# Fitting a Minibinder to a Plant Fructosidase Inhibitor

The surface our binder covers is largely helical, with exposed methionine, leucine and tyrosine side chains among charged ones. It belongs to cell wall / vacuolar inhibitor of fructosidase 2 from Arabidopsis thaliana.

Target sequence: KSNTTTIIESTCKTTNYYKFCVSALKSDPRSPTADTKGLASIMVGVGMTNATSTANYIAGNLSATVKDTVLKKVLQDCSEKYALAADSLRLTIQDLDDEAYDYASMHVLAAQDYPNVCRNIFRRVKGLAYPVEIRRREASLRRICGVVSGILDRLVE

Starting minibinder, 65 residues: MPKRFTPEERRAAKQVVAALRALRNRGGDVTPDVVAAVVKREFGDVASPDFDFEALLRFFQRNYP

A model of the two together, with the target as the first chain:
């Protein structure tokens, strides 16, 4: 009986997003030669791109084009939270390079929390609808951070 | 400080994260003094003798402004 499990598949088994994890890692040309730390770093990079792109989208495509000052301020606050998420993920890369995996895990948890803060800002303003595209990006970043956390759990063992 | 946390320290760190998030979601102020109090509460006697509390406190204060 042969074992066909790859390092990608065995790594992704520790996450709650197995199919997404495998698909994302297989789409990166560096994954075939990466160890577990390298796979974590690749996934953090996916998260950094997602968070940075979301911050820029909110600021440039939404906040800059909205005249309602309350909505504009909420969108600006949201963009800042996604920028903080990206920065936490940048620090995660530094932690991985230093093999400080517990600090890496805590930075990822912080990054995962900032989308929730954005959603709560919207929820606190009566009558303000939470944009569908922000909800989609929130779900995407949350999932990416969840995968990273699962991979980091394997590294801290 | 590139050392591994013990399982108990790791659990305590996650409990700090959860507590600070819950406080923020309730509209509470997350000030440096509150962060310090939460860290001391959750880590109490859990930390090993060589654990760098100052580094951990700086980490949480930086990441939960």
């Amino acid at each position: 009986k042969s074992n066909t499990t790859t390092i990608i598949e065995s790594t992704c088994k520790t996450t709650n997003y197995y199919k997404f994890c495998v698909s994302a890692l297989k789409s990166d040309p560096r994954s075939p030669t990466a160890d577990t730390k390298g796979l974590a770093s690749i996934m953090v990079g996916v998260g950094m791109t997602n968070a940075t792109s979301t911050a820029n989208y909110i600021a440039g495509n939404l906040s800059a084009t909205v005249k309602d000052t309350v909505l504009k301020k909420v969108l600006q606050d949201c963009s800042e939270k996604y920028a903080l998420a990206a920065d936490s993920l940048r620090l995660t890369i530094q932690d991985l390079d230093d093999e400080a995996y517990d600090y890496a895990s805590m930075h990822v948890l912080a990054a995962q929390d900032y989308p929730n803060v954005c959603r709560n800002i919207f929820r606190r303003v009566k009558g303000l609808a939470y944009p569908v595209e922000i909800r989609r990006r929130e779900a995407s970043l949350r999932r990416i951070c969840g995968v990273v956390s699962g991979i980091l759990d394997r590294l801290v063992e | 400080m590139p050392k591994r946390f013990t399982p108990e320290e790791r659990r305590a760190a996650k409990q700090v994260v959860a507590a600070l998030r819950a406080l923020r979601n309730r509209g509470g102020d997350v000030t440096p003094d509150v962060v310090a109090a939460v860290v001391k509460r959750e880590f109490g006697d859990v930390a090993s003798p060589d654990f760098d509390f100052e580094a951990l406190l700086r980490f949480f204060q930086r990441n939960y402004p």

Every structure and binding change here is a computational prediction, not an observation. Each trial mutates the template, meaning the best design so far. Residues named with numbers up to 65 are the binder's, and higher numbers are the target's.

## Trial 1

Q: Is it correct to say that K14Y, in helix 1, outperforms the template?

A: No, predicted binding is on par. The lysine only grazes target L109 and D153, while tyrosine rests against L109 and hydrogen-bonds to S105. The closer contact brings no clear benefit, so K14 stays.

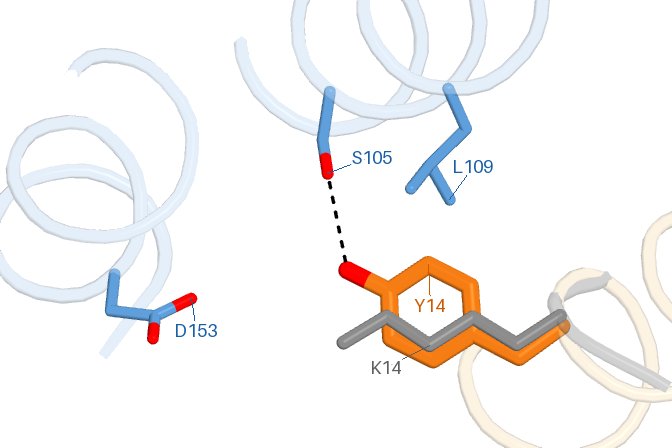
K14Y near S105, L109 and D153, with the old side chain gray, the new one orange and target residues blue. Only one of the repeated predictions is pictured each time, with dashes for its possible hydrogen bonds; the text follows the consensus of the predictions, so the two can differ.

## Trial 2

Q: Does the variant with F5Y and L56D lose affinity?

A: Yes, predicted affinity falls, and we keep neither. Loop residue 5 holds on to target D102 and Y103 but leaves M106. In helix 3, aspartate 56 hydrogen-bonds to Y103 but also gives up M106, as does binder F60. A charge may be unwelcome beside this nonpolar patch, though the pair leaves the cause open.

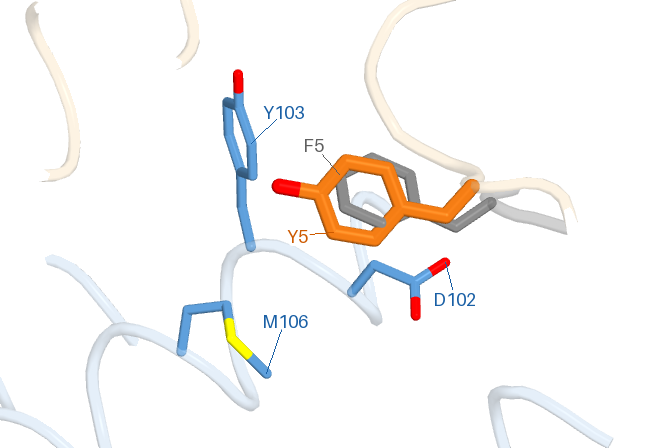
F5Y with target D102, Y103 and M106.

## Trial 3

Q: Would F53L, in helix 3, help or hurt the interaction?

A: It is predicted to help, and L53 enters the template. Neither side chain touches the target steadily, although binder P65 now meets Y114. Perhaps the smaller leucine lets the helix settle differently.

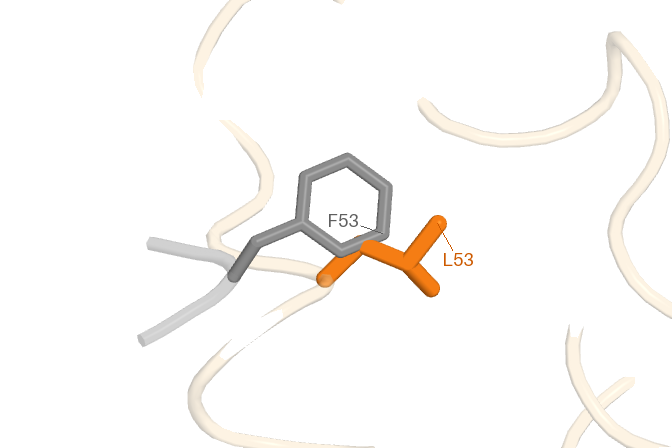
F53L, with no target residue near enough to draw.

## Trial 4

Q: How is binding affected by L56F?

A: Negatively, in the model, so L56 stays. Both residues lie against target M106, and phenylalanine adds a backbone hydrogen bond to Y103. However, binder P65 loses Y114, suggesting that the bulkier ring disturbs the seating of helix 3.

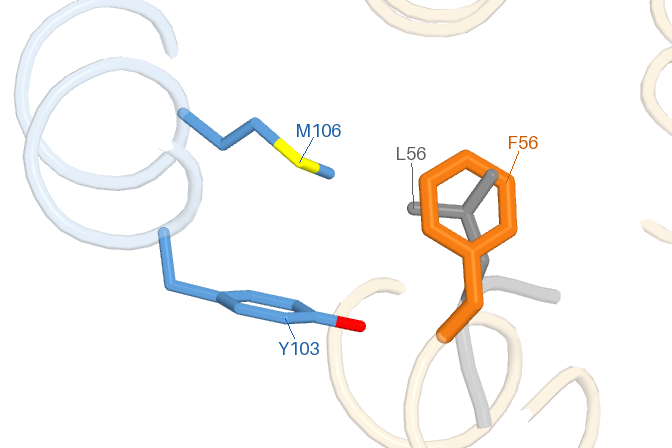
L56F beside target Y103 and M106.

## Trial 5

Q: Does Y64F, at the end of helix 3, outperform the template?

A: No, computed binding is about equal, and the template stands. Removing the hydroxyl costs the hydrogen bond to target D113, and packing there goes too, but the ring still covers L109 and A110. That nonpolar contact seems to be the useful part.

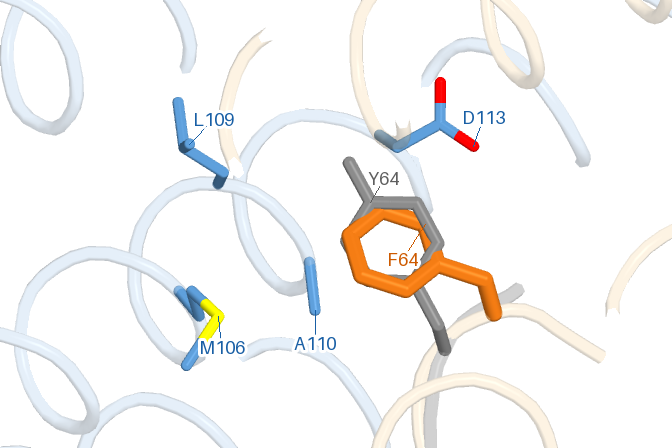
Y64F with target M106, L109, A110 and D113.

## Trial 6

Q: Does N25W, in helix 1, cost affinity?

A: No, predicted affinity is preserved. Asparagine skims target N116 and N120, whereas tryptophan makes a backbone hydrogen bond to R123. Its large ring finds no steady packing, and we keep N25.

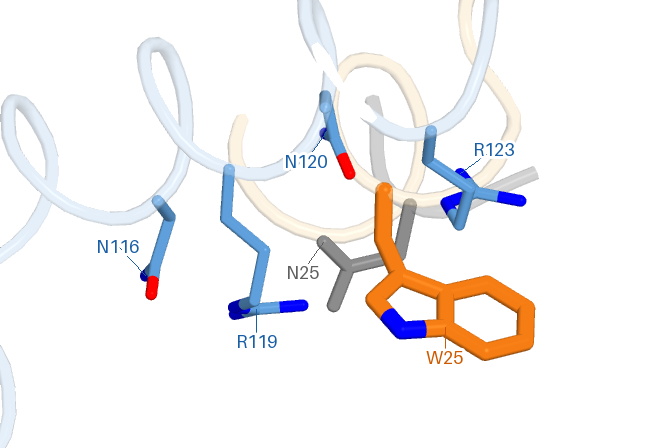
N25W near target N116, R119, N120 and R123.

## Trial 7

Q: Would Y64F together with P65A help or hurt?

A: The pair helps predicted binding, and both are carried forward. F64 again keeps target L109 and A110 while releasing D113, and the terminal alanine gives up proline's contacts with A110, D113 and Y114. Meanwhile, binder R21 gains Q112 and R24 gains a backbone hydrogen bond to N120. Since Y64F alone is neutral, P65A appears to matter, alone or in combination, possibly by making room for helix 1.

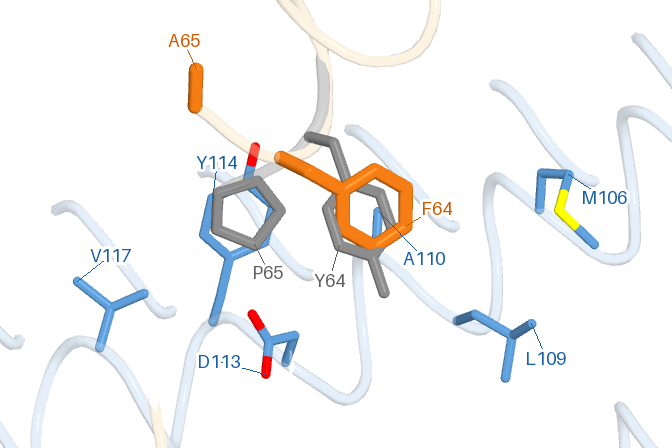
Y64F and P65A with target M106, L109, A110, D113, Y114 and V117.

## Trial 8

Q: What do P2S and N63L do to binding?

A: They weaken it in the model, and both are dropped. Loop residue 2 trades a faint touch on target Y103 for A100 and a hydrogen bond to the D98 backbone. In helix 3, leucine 63 adds packing against M106, H107 and A110. Yet the binder shifts, and its R21 loses a bond to the L109 backbone, so the new packing may come at the expense of overall fit.

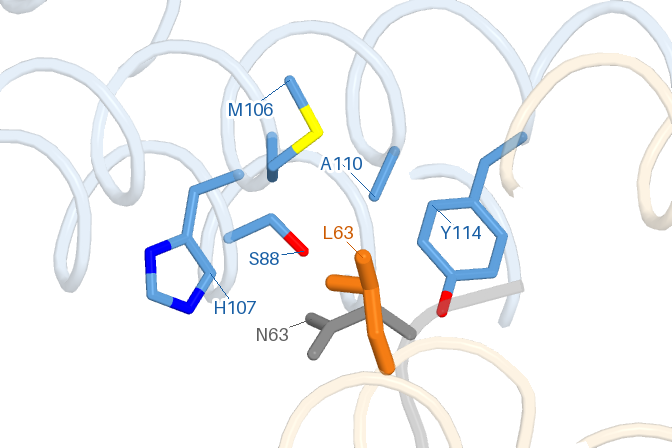
N63L among target S88, M106, H107, A110 and Y114.

## Trial 9

Q: Is it correct that M1W with R24Y beats the template?

A: No, it is predicted to underperform, and the template stands. The N-terminal tryptophan keeps target Y103 and reaches M106. In helix 1, tyrosine 24 still lies on D113 and V117 but cannot replace arginine's salt bridge to D113. The lost charge is a plausible cause, though neither mutation is tested alone.

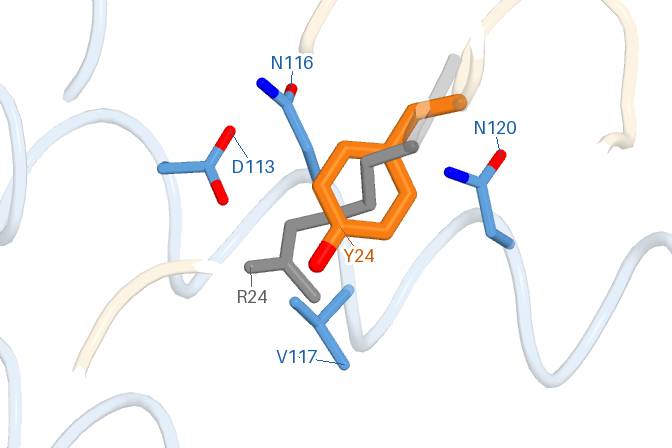
R24Y with target D113, N116, V117 and N120.

## Trial 10

Q: Does the R10M variant lose affinity?

A: Yes, the predicted loss is large, so R10 stays. From helix 1, arginine forms a salt bridge with target D102 and leans on V156. Methionine touches D102 and M106 but offers the carboxylate no positive partner. Nonpolar contact appears to be a poor substitute here.

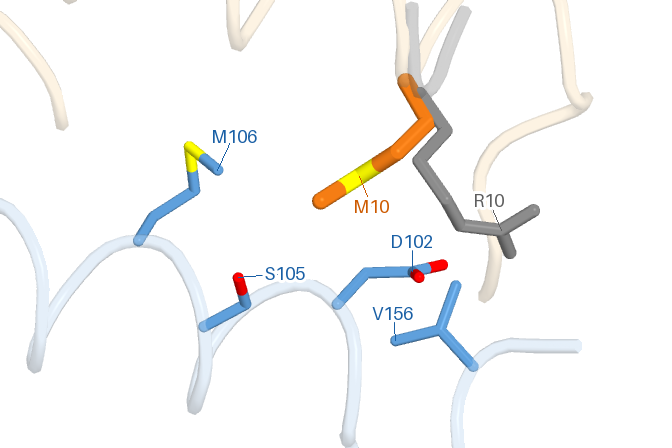
R10M with target D102, S105, M106 and V156.

## Trial 11

Q: Would the loop mutations F5Y and G27H help or hurt?

A: They hurt predicted binding badly, and neither is kept. Residue 5 retains target D102 but swaps Y103 for M106. Histidine 27 loses glycine's backbone hydrogen bond to R124 and merely brushes R123, while binder R21 lets go of L109 and Q112. Glycine may permit a turn that histidine strains.

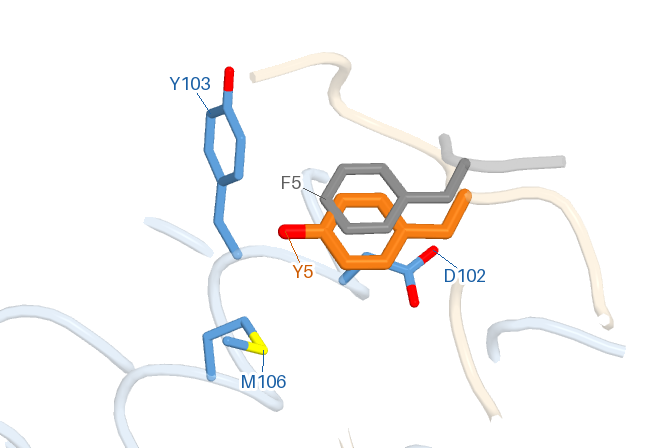
F5Y beside target D102, Y103 and M106.

## Trial 12

Q: How is binding affected by F5Y alone?

A: Hardly at all, by prediction, and F5 stays. Either ring lies against target D102 and Y103, with the same backbone hydrogen bond to D102. This points to G27H, alone or in combination, as the trouble in trial 11.

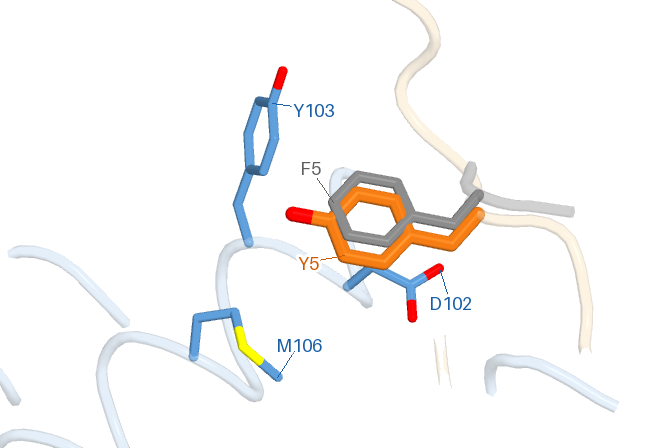
F5Y and nearby target D102, Y103 and M106.

## Trial 13

Q: Does V17L, in helix 1, outperform the template?

A: No, modelled binding is weaker, so we retain valine. Both side chains meet target L109, but with leucine, binder K14 loses its salt bridge to D153 and the N-terminal contacts rearrange. The longer side chain may crowd a spot that valine already fills.

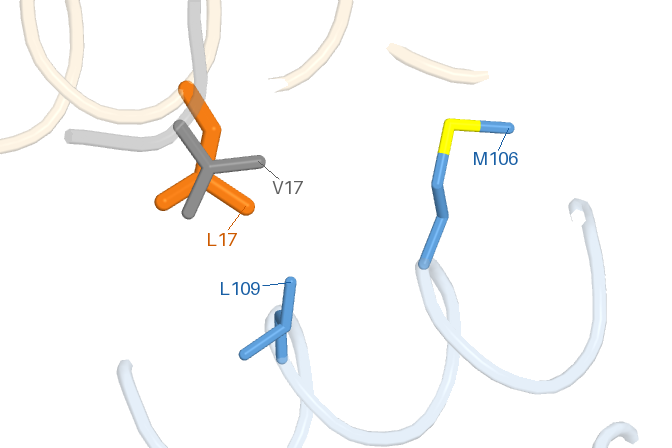
V17L next to target M106 and L109.

## Trial 14

Q: Does L56T cost affinity?

A: No, predicted affinity rises, and T56 joins the template. Neither the leucine in this template nor the threonine contacts the target steadily, so contacts do not explain the gain. Taken with the aspartate and phenylalanine trials, it suggests a preference for something small and uncharged.

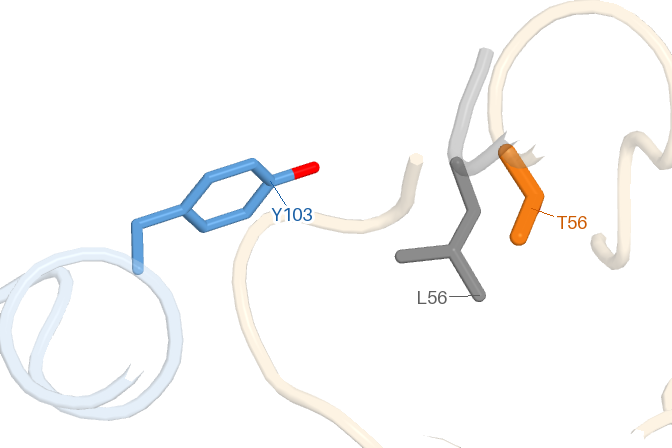
L56T near target Y103.

## Trial 15

Q: Would P2S with N63A help or hurt?

A: Neither, really, in the model, and the template is unchanged. Residue 2 keeps its backbone hydrogen bond to target Y103, as residue 63 does to Y114. Such bonds need no particular side chain, which may explain the tolerance.

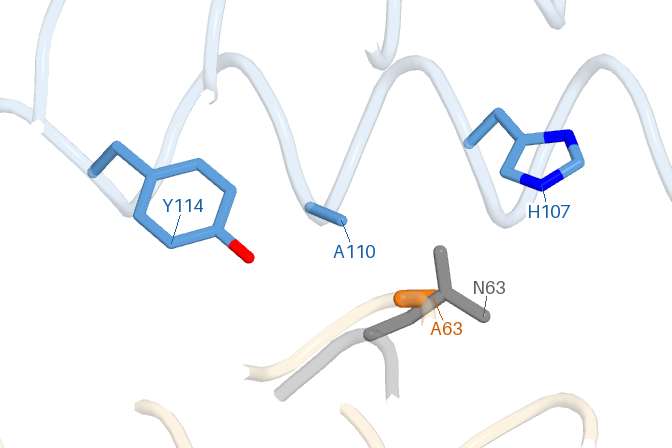
N63A with target H107, A110 and Y114.

## Trial 16

Q: How does binding respond to K14Y with T56L?

A: It is predicted to weaken, so both are discarded. Tyrosine 14 contacts target S105, M106 and L109 but sacrifices the salt bridge to D153, while leucine 56 touches Y103. Undoing the favorable L56T could be enough to explain this. K14Y is neutral in trial 1, but there it has no salt bridge to lose.

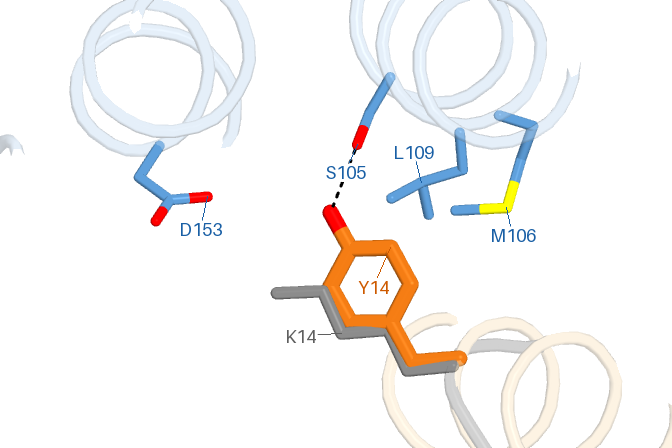
K14Y among target S105, M106, L109 and D153.

## Trial 17

Q: Is it correct to say that R21I, in helix 1, improves on the template?

A: No, its computed binding is poorer, and R21 remains. Arginine hydrogen-bonds to target Q112 and the L109 backbone and forms a salt bridge with D113. Isoleucine only rests against D113, so this polar site seems to want a long, charged hydrogen-bond donor.

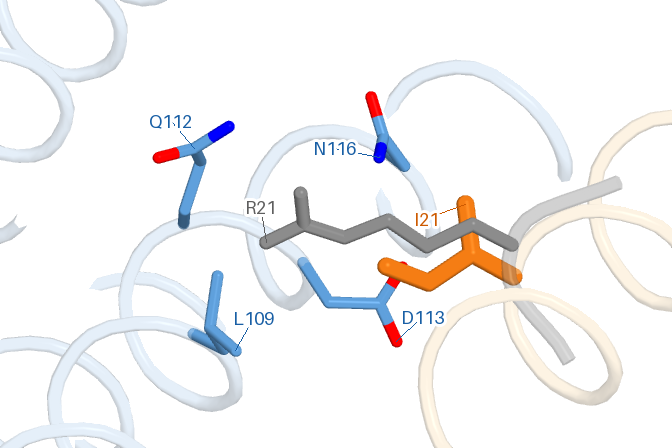
R21I with target L109, Q112, D113 and N116.

## Trial 18

Q: Does the variant with R4H and N63V lose affinity?

A: No, expected affinity holds, and the template stands. Loop residue 4 only skirts the target near D102 either way. Valine 63 keeps the backbone bond to Y114 and picks up H107 as binder F59 loses it, possibly an even trade.

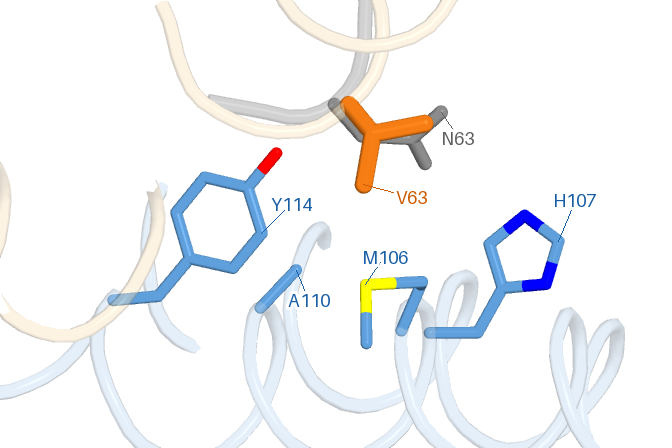
N63V near target M106, H107, A110 and Y114.

## Trial 19

Q: Would D29E with N63P help or hurt?

A: The pair greatly hurts predicted binding and is dropped. The longer glutamate at loop position 29 turns a glancing contact with target R124 into a salt bridge. Proline 63 lies against D113 and Y114, its backbone bond moving from Y114 to K81. The binder shifts, with F5 losing its D102 bond and Y103 packing, and A13 leaving M106. Proline may distort helix 3, though its effect is not isolated.

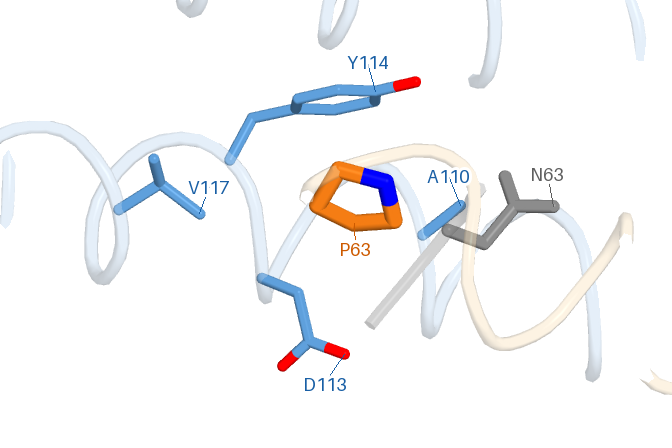
N63P with target A110, D113, Y114 and V117, the old binder overlaid on the new pose.

## What this target wants

The best design carries F53L, L56T, Y64F and P65A, and is predicted to bind far better than the start.

Final sequence: MPKRFTPEERRAAKQVVAALRALRNRGGDVTPDVVAAVVKREFGDVASPDFDLEATLRFFQRNFA

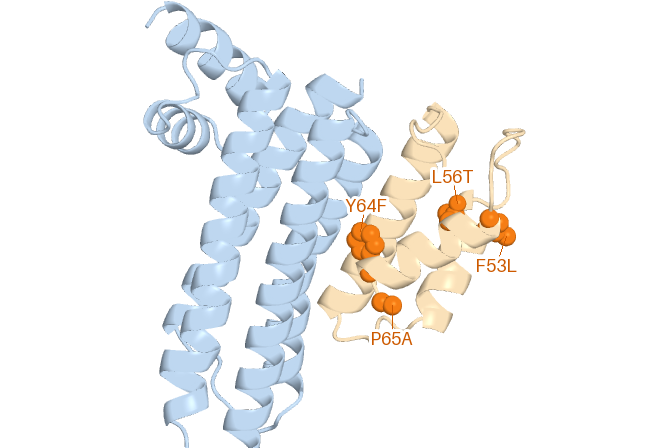
The final complex, with the target pale blue, the binder pale orange and the mutated side chains as orange spheres.

The predictions favor positive side chains on helix 1 facing the target's aspartates: above all R10 at D102, then R21 at D113 and, less certainly, R24 at D113 and K14 at D153. They also favor nonpolar cover for target Y103, M106, L109 and A110, supplied by aromatic binder residues 5, 59, 60 and 64 and by compact A13 and V17. Tyrosine is tolerated at 5 and 64.

At the margins, smaller residues are favored: leucine at 53, threonine at 56 and, alongside F64, alanine at 65, none of which touches the target steadily. The predictions argue against extra bulk at 17 or 56 and against replacing the salt-bridging arginines with nonpolar residues. On the weaker evidence of paired mutations, they favor keeping glycine at 27 and avoiding leucine or proline at 63.